# Minibinder substitutions against a glycoside hydrolase family 2 domain-containing protein

The target is a glycoside hydrolase family 2 domain-containing protein, possibly a single domain of it.

Target sequence: MVIKVLAAESDLTAASNVGNATLVRLYNGHSAVSVITRKDSGGNVIGSATVLNGAVEVFEKNATDTLTASAGGASVKVVKIAFTR

Starting binder sequence: SSEEEVRAEAKAEARSQVEDFTDVTITVNIVREGNIYNVDVDAVYKDDGREYEIPYDKEVPVD

Co-folded model of the target and the binder:
Amino acid sequence: MVIKVLAAESDLTAASNVGNATLVRLYNGHSAVSVITRKDSGGNVIGSATVLNGAVEVFEKNATDTLTASAGGASVKVVKIAFTR
Amino acid sequence: SSEEEVRAEAKAEARSQVEDFTDVTITVNIVREGNIYNVDVDAVYKDDGREYEIPYDKEVPVD
């Protein structure tokens, strides 16, 4: 799968909607596992995914949903993307 | 929310993902299942002769 990066990379030091992106690339640069939690704009947990150190995941979310990291948020990198067709 | 409102909101949300582009096609498919609208959204844009897409799905409560 080929992606196009649409913004500057940021991190999950704090909860973030990743520039209102609905398609996000996440890299866990923390030295251990980090559990990534998706919440709606009201703070309600929608779900979570465990992401290993060095793993890359692509997430869909509603624009205003936020992501949080259980550990190492400053080393968890996120960016708005599109898929190349 | 009504299907008309849900469609309008989904189109606006999708358009916001590709706001810098003018050659944009947004497709919204909505299926009602009980008290939930299942919304399938795809935003496709062209840039420099190549197509890109941002797909996503969401559930929106009826009412």

All structures and effects described here are computed predictions, not measurements, and real binding may differ.

## Strand 3 and Q17 of the binder

In round 1, the E53A variant shows reduced predicted binding to the target. On binder strand 3, E53 pairs its backbone with target F83, while its side chain lies against target R85 in a salt bridge. Alanine could keep the backbone bond, so the lost side-chain contact is the likelier cause, though the variant cannot be placed reliably. The starting design remains the parent sequence.

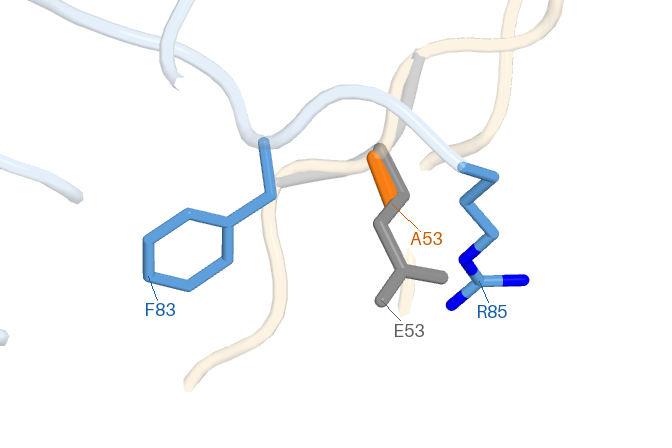
E53A beside target F83 and R85, with the old side chain in gray, the new one in orange and target residues in blue. Throughout, dashed lines are the polar contacts of just the one model drawn; only those that persist from model to model count as bonds in the text.

In round 2, K58E is expected to make the binder bind worse. K58, further along strand 3, rests against target N62, and the glutamate variant has no dependable bound structure. One possibility is that more negative charge is unwelcome near target E60, which already has binder D57 close by.

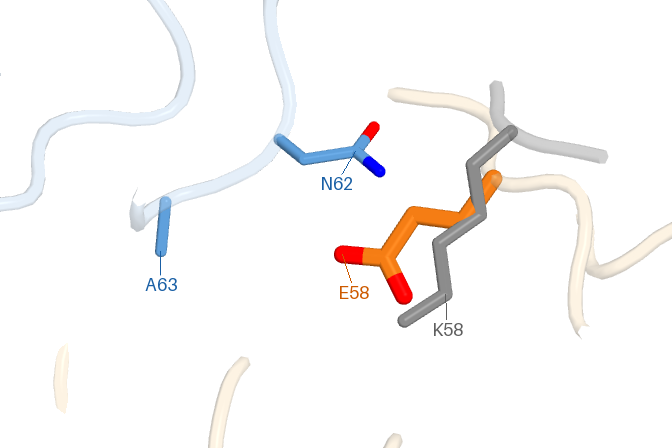
K58E with target N62 and A63.

In round 3, predicted affinity following Q17L+I54K turns out far lower. Binder Q17, on helix 1, sits against target A21 and T22 and hydrogen bonds to T22 and the backbone of N20. Binder I54, on strand 3, touches target A82. Leucine cannot make those side-chain bonds, and lysine puts charge at a nonpolar contact. The variant's placement is uncertain, and either substitution could contribute.

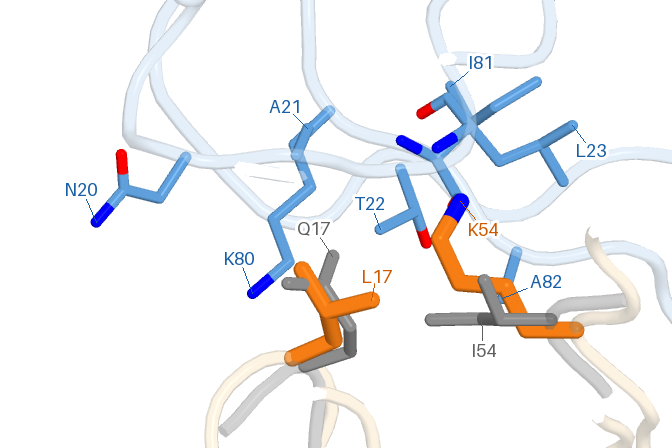
Q17L+I54K laid onto the parent's pose, with target N20, A21, T22, K80 and A82.

In round 4, the Y52N variant shows weaker modelled binding. Binder Y52 lies against target K4 and T84. The much smaller asparagine probably cannot cover the same surface, although no trustworthy complex emerges to confirm this.

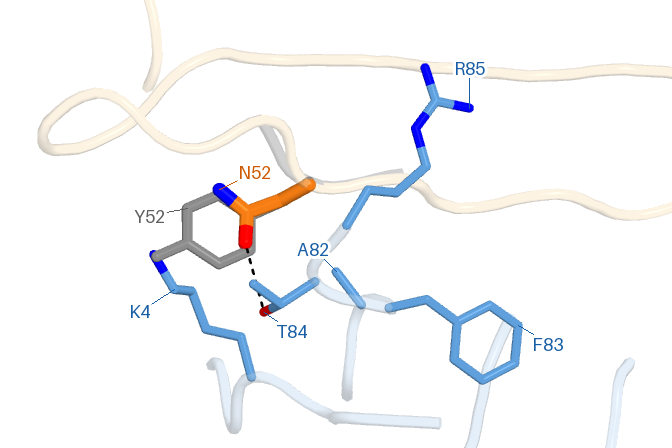
Y52N with target K4, F83 and T84.

In round 5, Q17M+E51I is predicted to make binding far worse. Methionine lacks the hydrogen-bonding amide of binder Q17. Binder E51, on strand 3, holds target R85 through backbone pairing, packing and a salt bridge, and isoleucine removes the charge. Both losses are plausible causes, but the bound arrangement is unresolved and their shares are unknown.

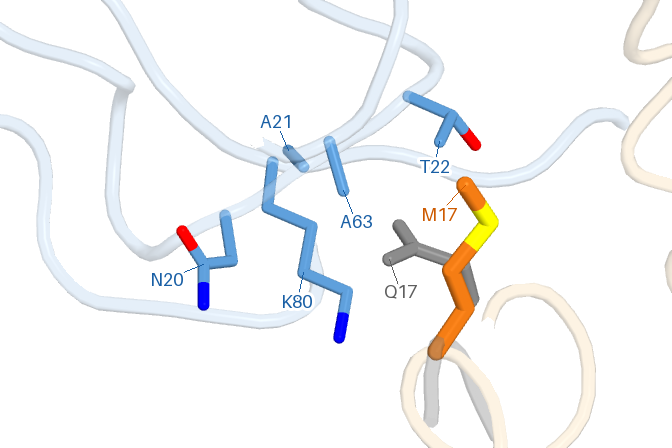
Q17M laid onto the parent's pose, with target N20, A21, T22 and K80.

In round 6, computed affinity following I54K alone is lower. The variant has no clear position on the target, and the methyl group of target A82 presumably suits isoleucine better than a charged side chain. The drop is smaller than in round 3, suggesting that Q17L carries its own cost.

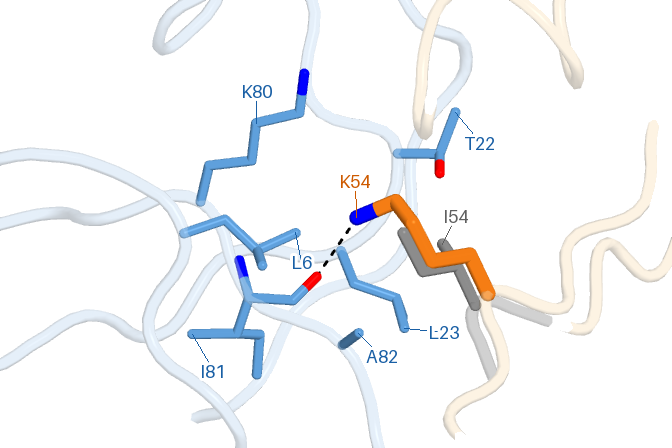
I54K with target L23, I81 and A82.

In round 7, the E53W variant shows diminished predicted binding. Tryptophan offers a broad surface but no salt bridge to target R85, and its contacts cannot be assigned with confidence. With both small and large neutral replacements falling short, charge seems to matter more than size here.

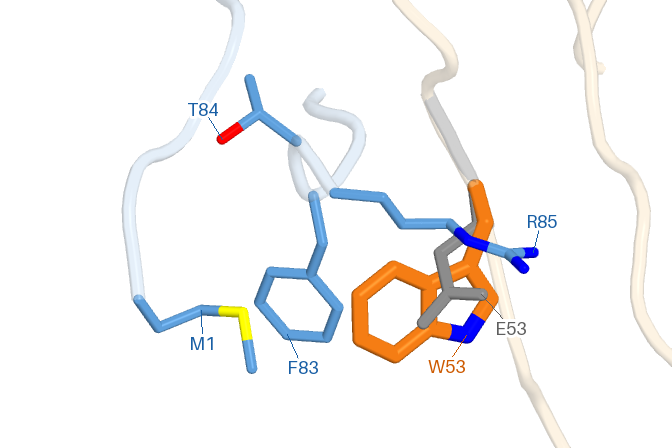
E53W with target F83, T84 and R85.

In round 8, Y56W+D57H is expected to make the binder bind better. On strand 3, W56 lies against target T22 and E60, as the tyrosine does. Binder D57 holds a negative charge near target E60, whereas H57 makes a backbone hydrogen bond to that residue. Relief of repulsion is a reasonable explanation, though the larger ring may also help. Both substitutions enter the parent sequence.

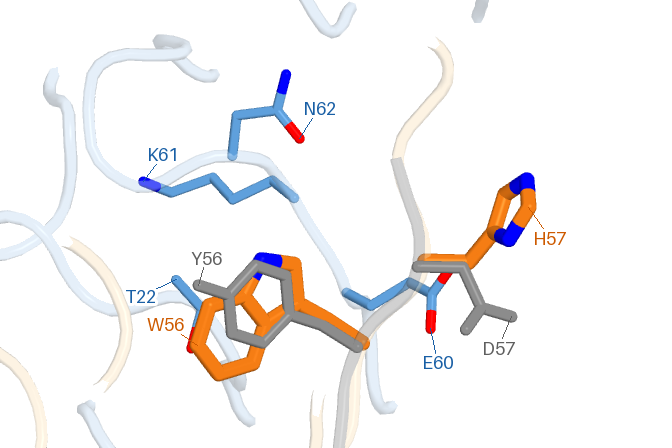
Y56W+D57H with target T22, E60, K61 and N62.

## Helix 1 and the binder's sheet

In round 9, predicted affinity following Q17E+K58E turns out far below that of the new parent sequence. Glutamate resembles binder Q17 in shape, but its side chain cannot donate hydrogen bonds to the target backbone around N20 and T22. No reliable complex is obtained, and since K58E is unfavorable alone, the loss cannot be assigned wholly to position 17.

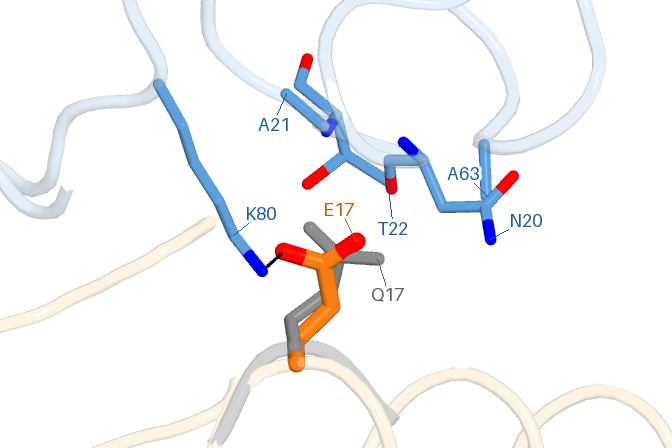
Q17E with target N20, A21, T22 and K80.

In round 10, the Y52S+E53K variant shows greatly reduced modelled binding. Binder S52 hydrogen bonds to target K4 and T84 but gives up the ring's packing against K4. Binder K53 keeps the backbone bond to target F83 and loses the salt bridge and packing with target R85. Binder V44 and E51 also stop packing against R85. The new hydrogen bonds apparently cannot offset these losses, though neither substitution is tested alone.

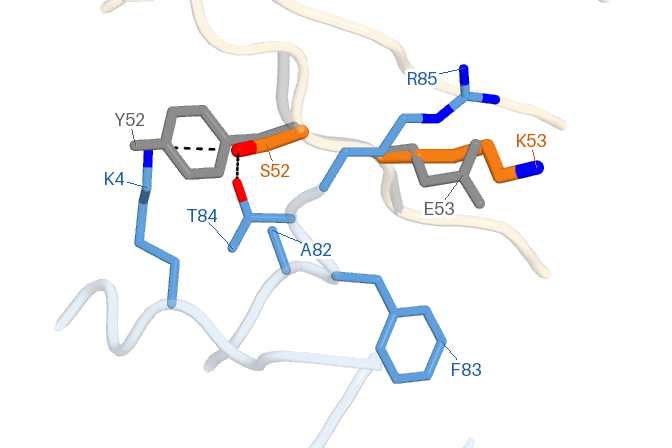
Y52S+E53K with target K4, F83, T84 and R85.

In round 11, Y52F+P55L is computed to make binding far worse. Binder F52 retains the contacts with target K4 and T84. Binder P55 rests on target F83, whereas L55 only grazes target L23 and E60, and binder E13 loses contact with target T22. These changes point toward the proline, whose rigid ring may shape the strand, but a cost from removing the tyrosine hydroxyl is not excluded.

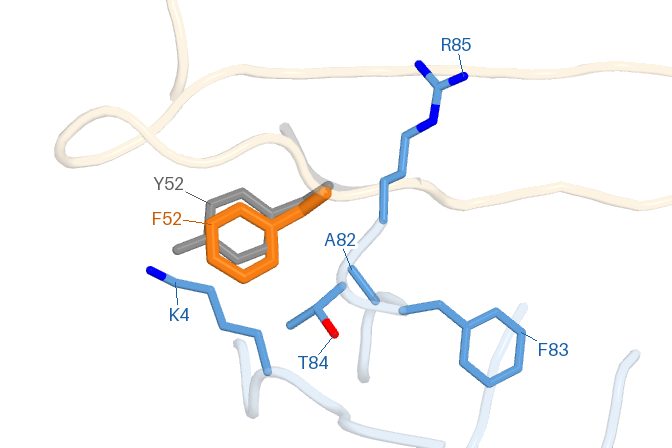
Y52F with target K4, F83 and T84.

In round 12, expected affinity following E13W is far lower. Binder E13, on helix 1, fits against target T22 and A63 and hydrogen bonds to the A63 backbone. The variant's placement is doubtful; tryptophan probably forfeits that bond and may be too bulky for the site.

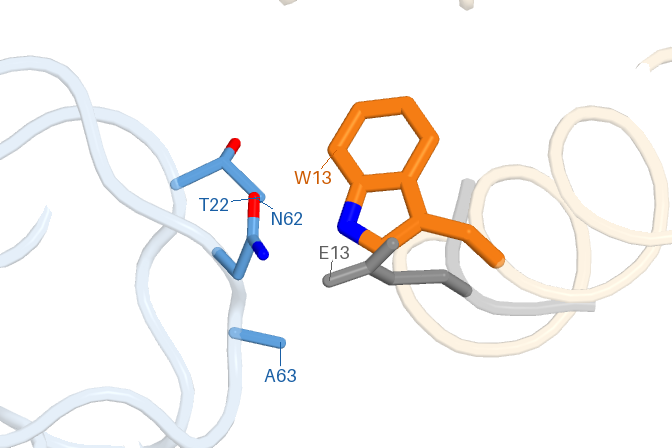
E13W with target T22, N62 and A63.

In round 13, the S16A+Q17D variant shows much weaker predicted binding. Binder S16 only brushes target K80, so it has little contact to lose. Aspartate is shorter than binder Q17 and lacks its donor group, making it the likelier cause. That remains an inference, as the substitutions come together and yield no convincing complex.

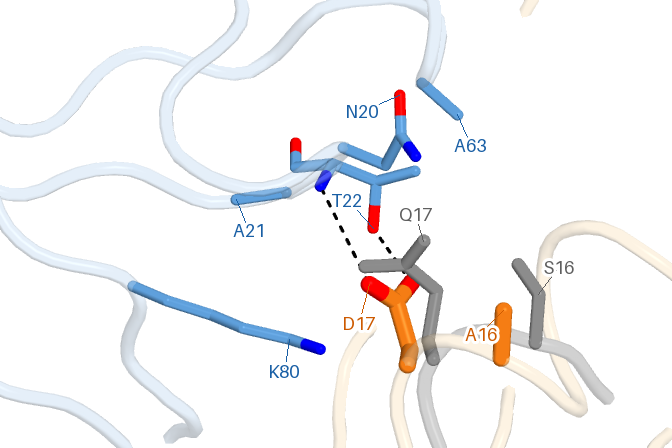
S16A+Q17D with target N20, A21, T22 and K80.

In round 14, Y45F is predicted to make the binder bind far better. On binder strand 2, Y45 touches target A82, while F45 reaches target K4 and L6 as well. Binder F21, D47 and Y52 gain packing against target L6, K4 and F83, respectively, although binder W56 loses contact with target E60. Removing the hydroxyl seems to let the ring settle against a largely nonpolar patch, drawing nearby residues closer. Y45F joins the parent sequence.

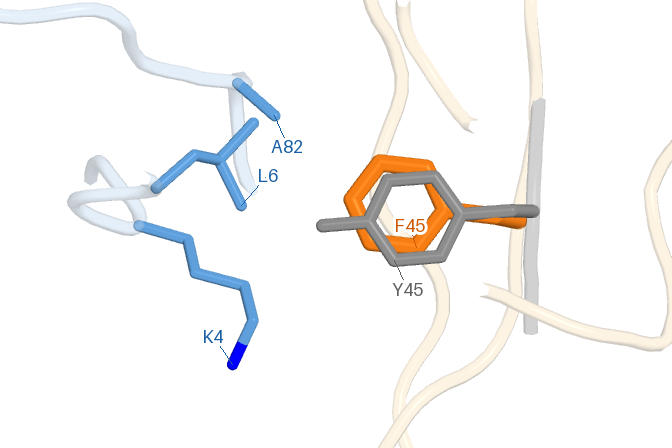
Y45F with target K4, L6 and A82.

In round 15, modelled affinity following E13Q+S16R turns out far lower. Binder Q13 still touches target A63 but loses the hydrogen bond to its backbone and the contact with target T22. Binder R16, like serine, hardly reaches target K80. Binder W56 regains target E60, but binder F45 slips off target L6. A looser helix anchor may be responsible, though the arginine could contribute.

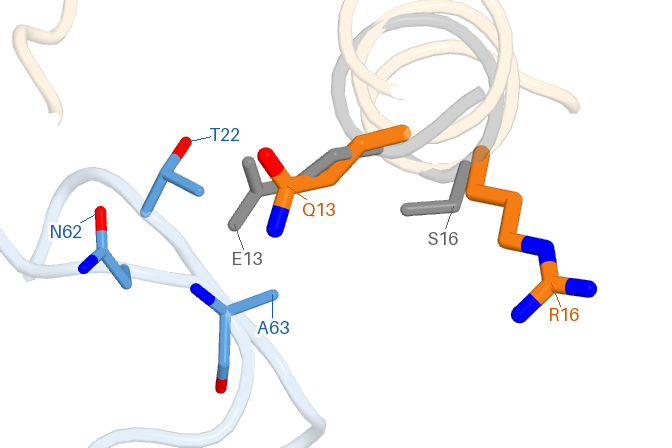
E13Q+S16R with target T22, N62 and A63.

In round 16, the E53Y variant shows reduced computed binding. Binder Y53 keeps the backbone pairing and spreads across target F83, T84 and R85, while binder I54 and W56 pick up target L23 and E60, respectively. However, the salt bridge from position 53 disappears, as does the contact of binder V44 with R85. Added packing appears to be a poor exchange for the charge pair.

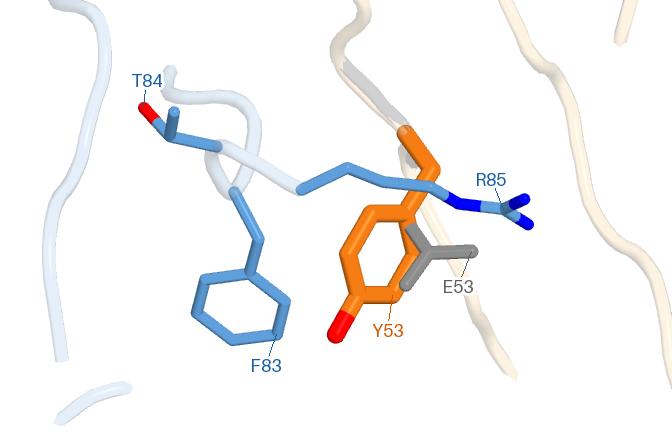
E53Y with target F83, T84 and R85.

## The whole interface

The best design is the parent sequence from round 14, carrying Y45F+Y56W+D57H. It is predicted to bind far better than the starting design, and its interface is modelled with confidence.

Final binder sequence: SSEEEVRAEAKAEARSQVEDFTDVTITVNIVREGNIYNVDVDAVFKDDGREYEIPWHKEVPVD

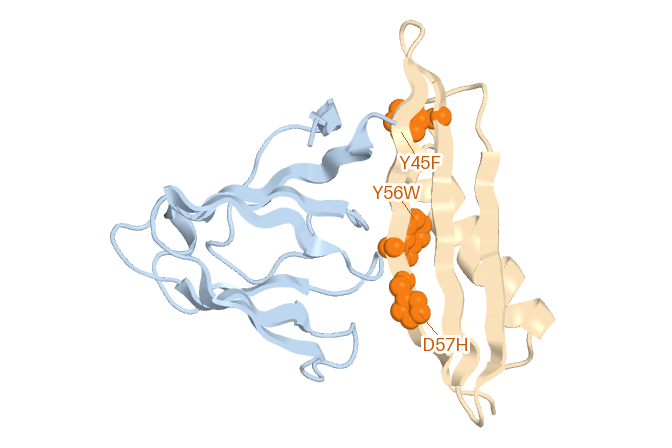
The final complex, with the target in pale blue, the binder in pale orange and the Y45F, Y56W and D57H side chains as orange spheres.

The predictions favor a binder whose strand 3 pairs with the target backbone at F83 and R85, with glutamates at binder positions 51 and 53 forming salt bridges to R85. Beside this, they favor hydrophobic packing: binder F45 against target K4, L6 and A82, supported by binder F21, Y52, I54 and probably P55. Binder D47 adds a salt bridge to target K4.

On helix 1, the predictions favor E13 and Q17, polar side chains that hydrogen bond to the target backbone at A63, N20 and T22. The case for Q17 rests on its contacts and on paired substitutions. Near target T22, E60 and N62, the preferred binder residues are W56 and H57, tested only together, followed by K58.

The binder changes to avoid, on these predictions, are removing the acid at 53, placing lysine at 54, shrinking the ring at 52 to a small polar group, disturbing the hydrogen bonds at 13 and 17, keeping the hydroxyl at 45 and putting negative charge near target E60.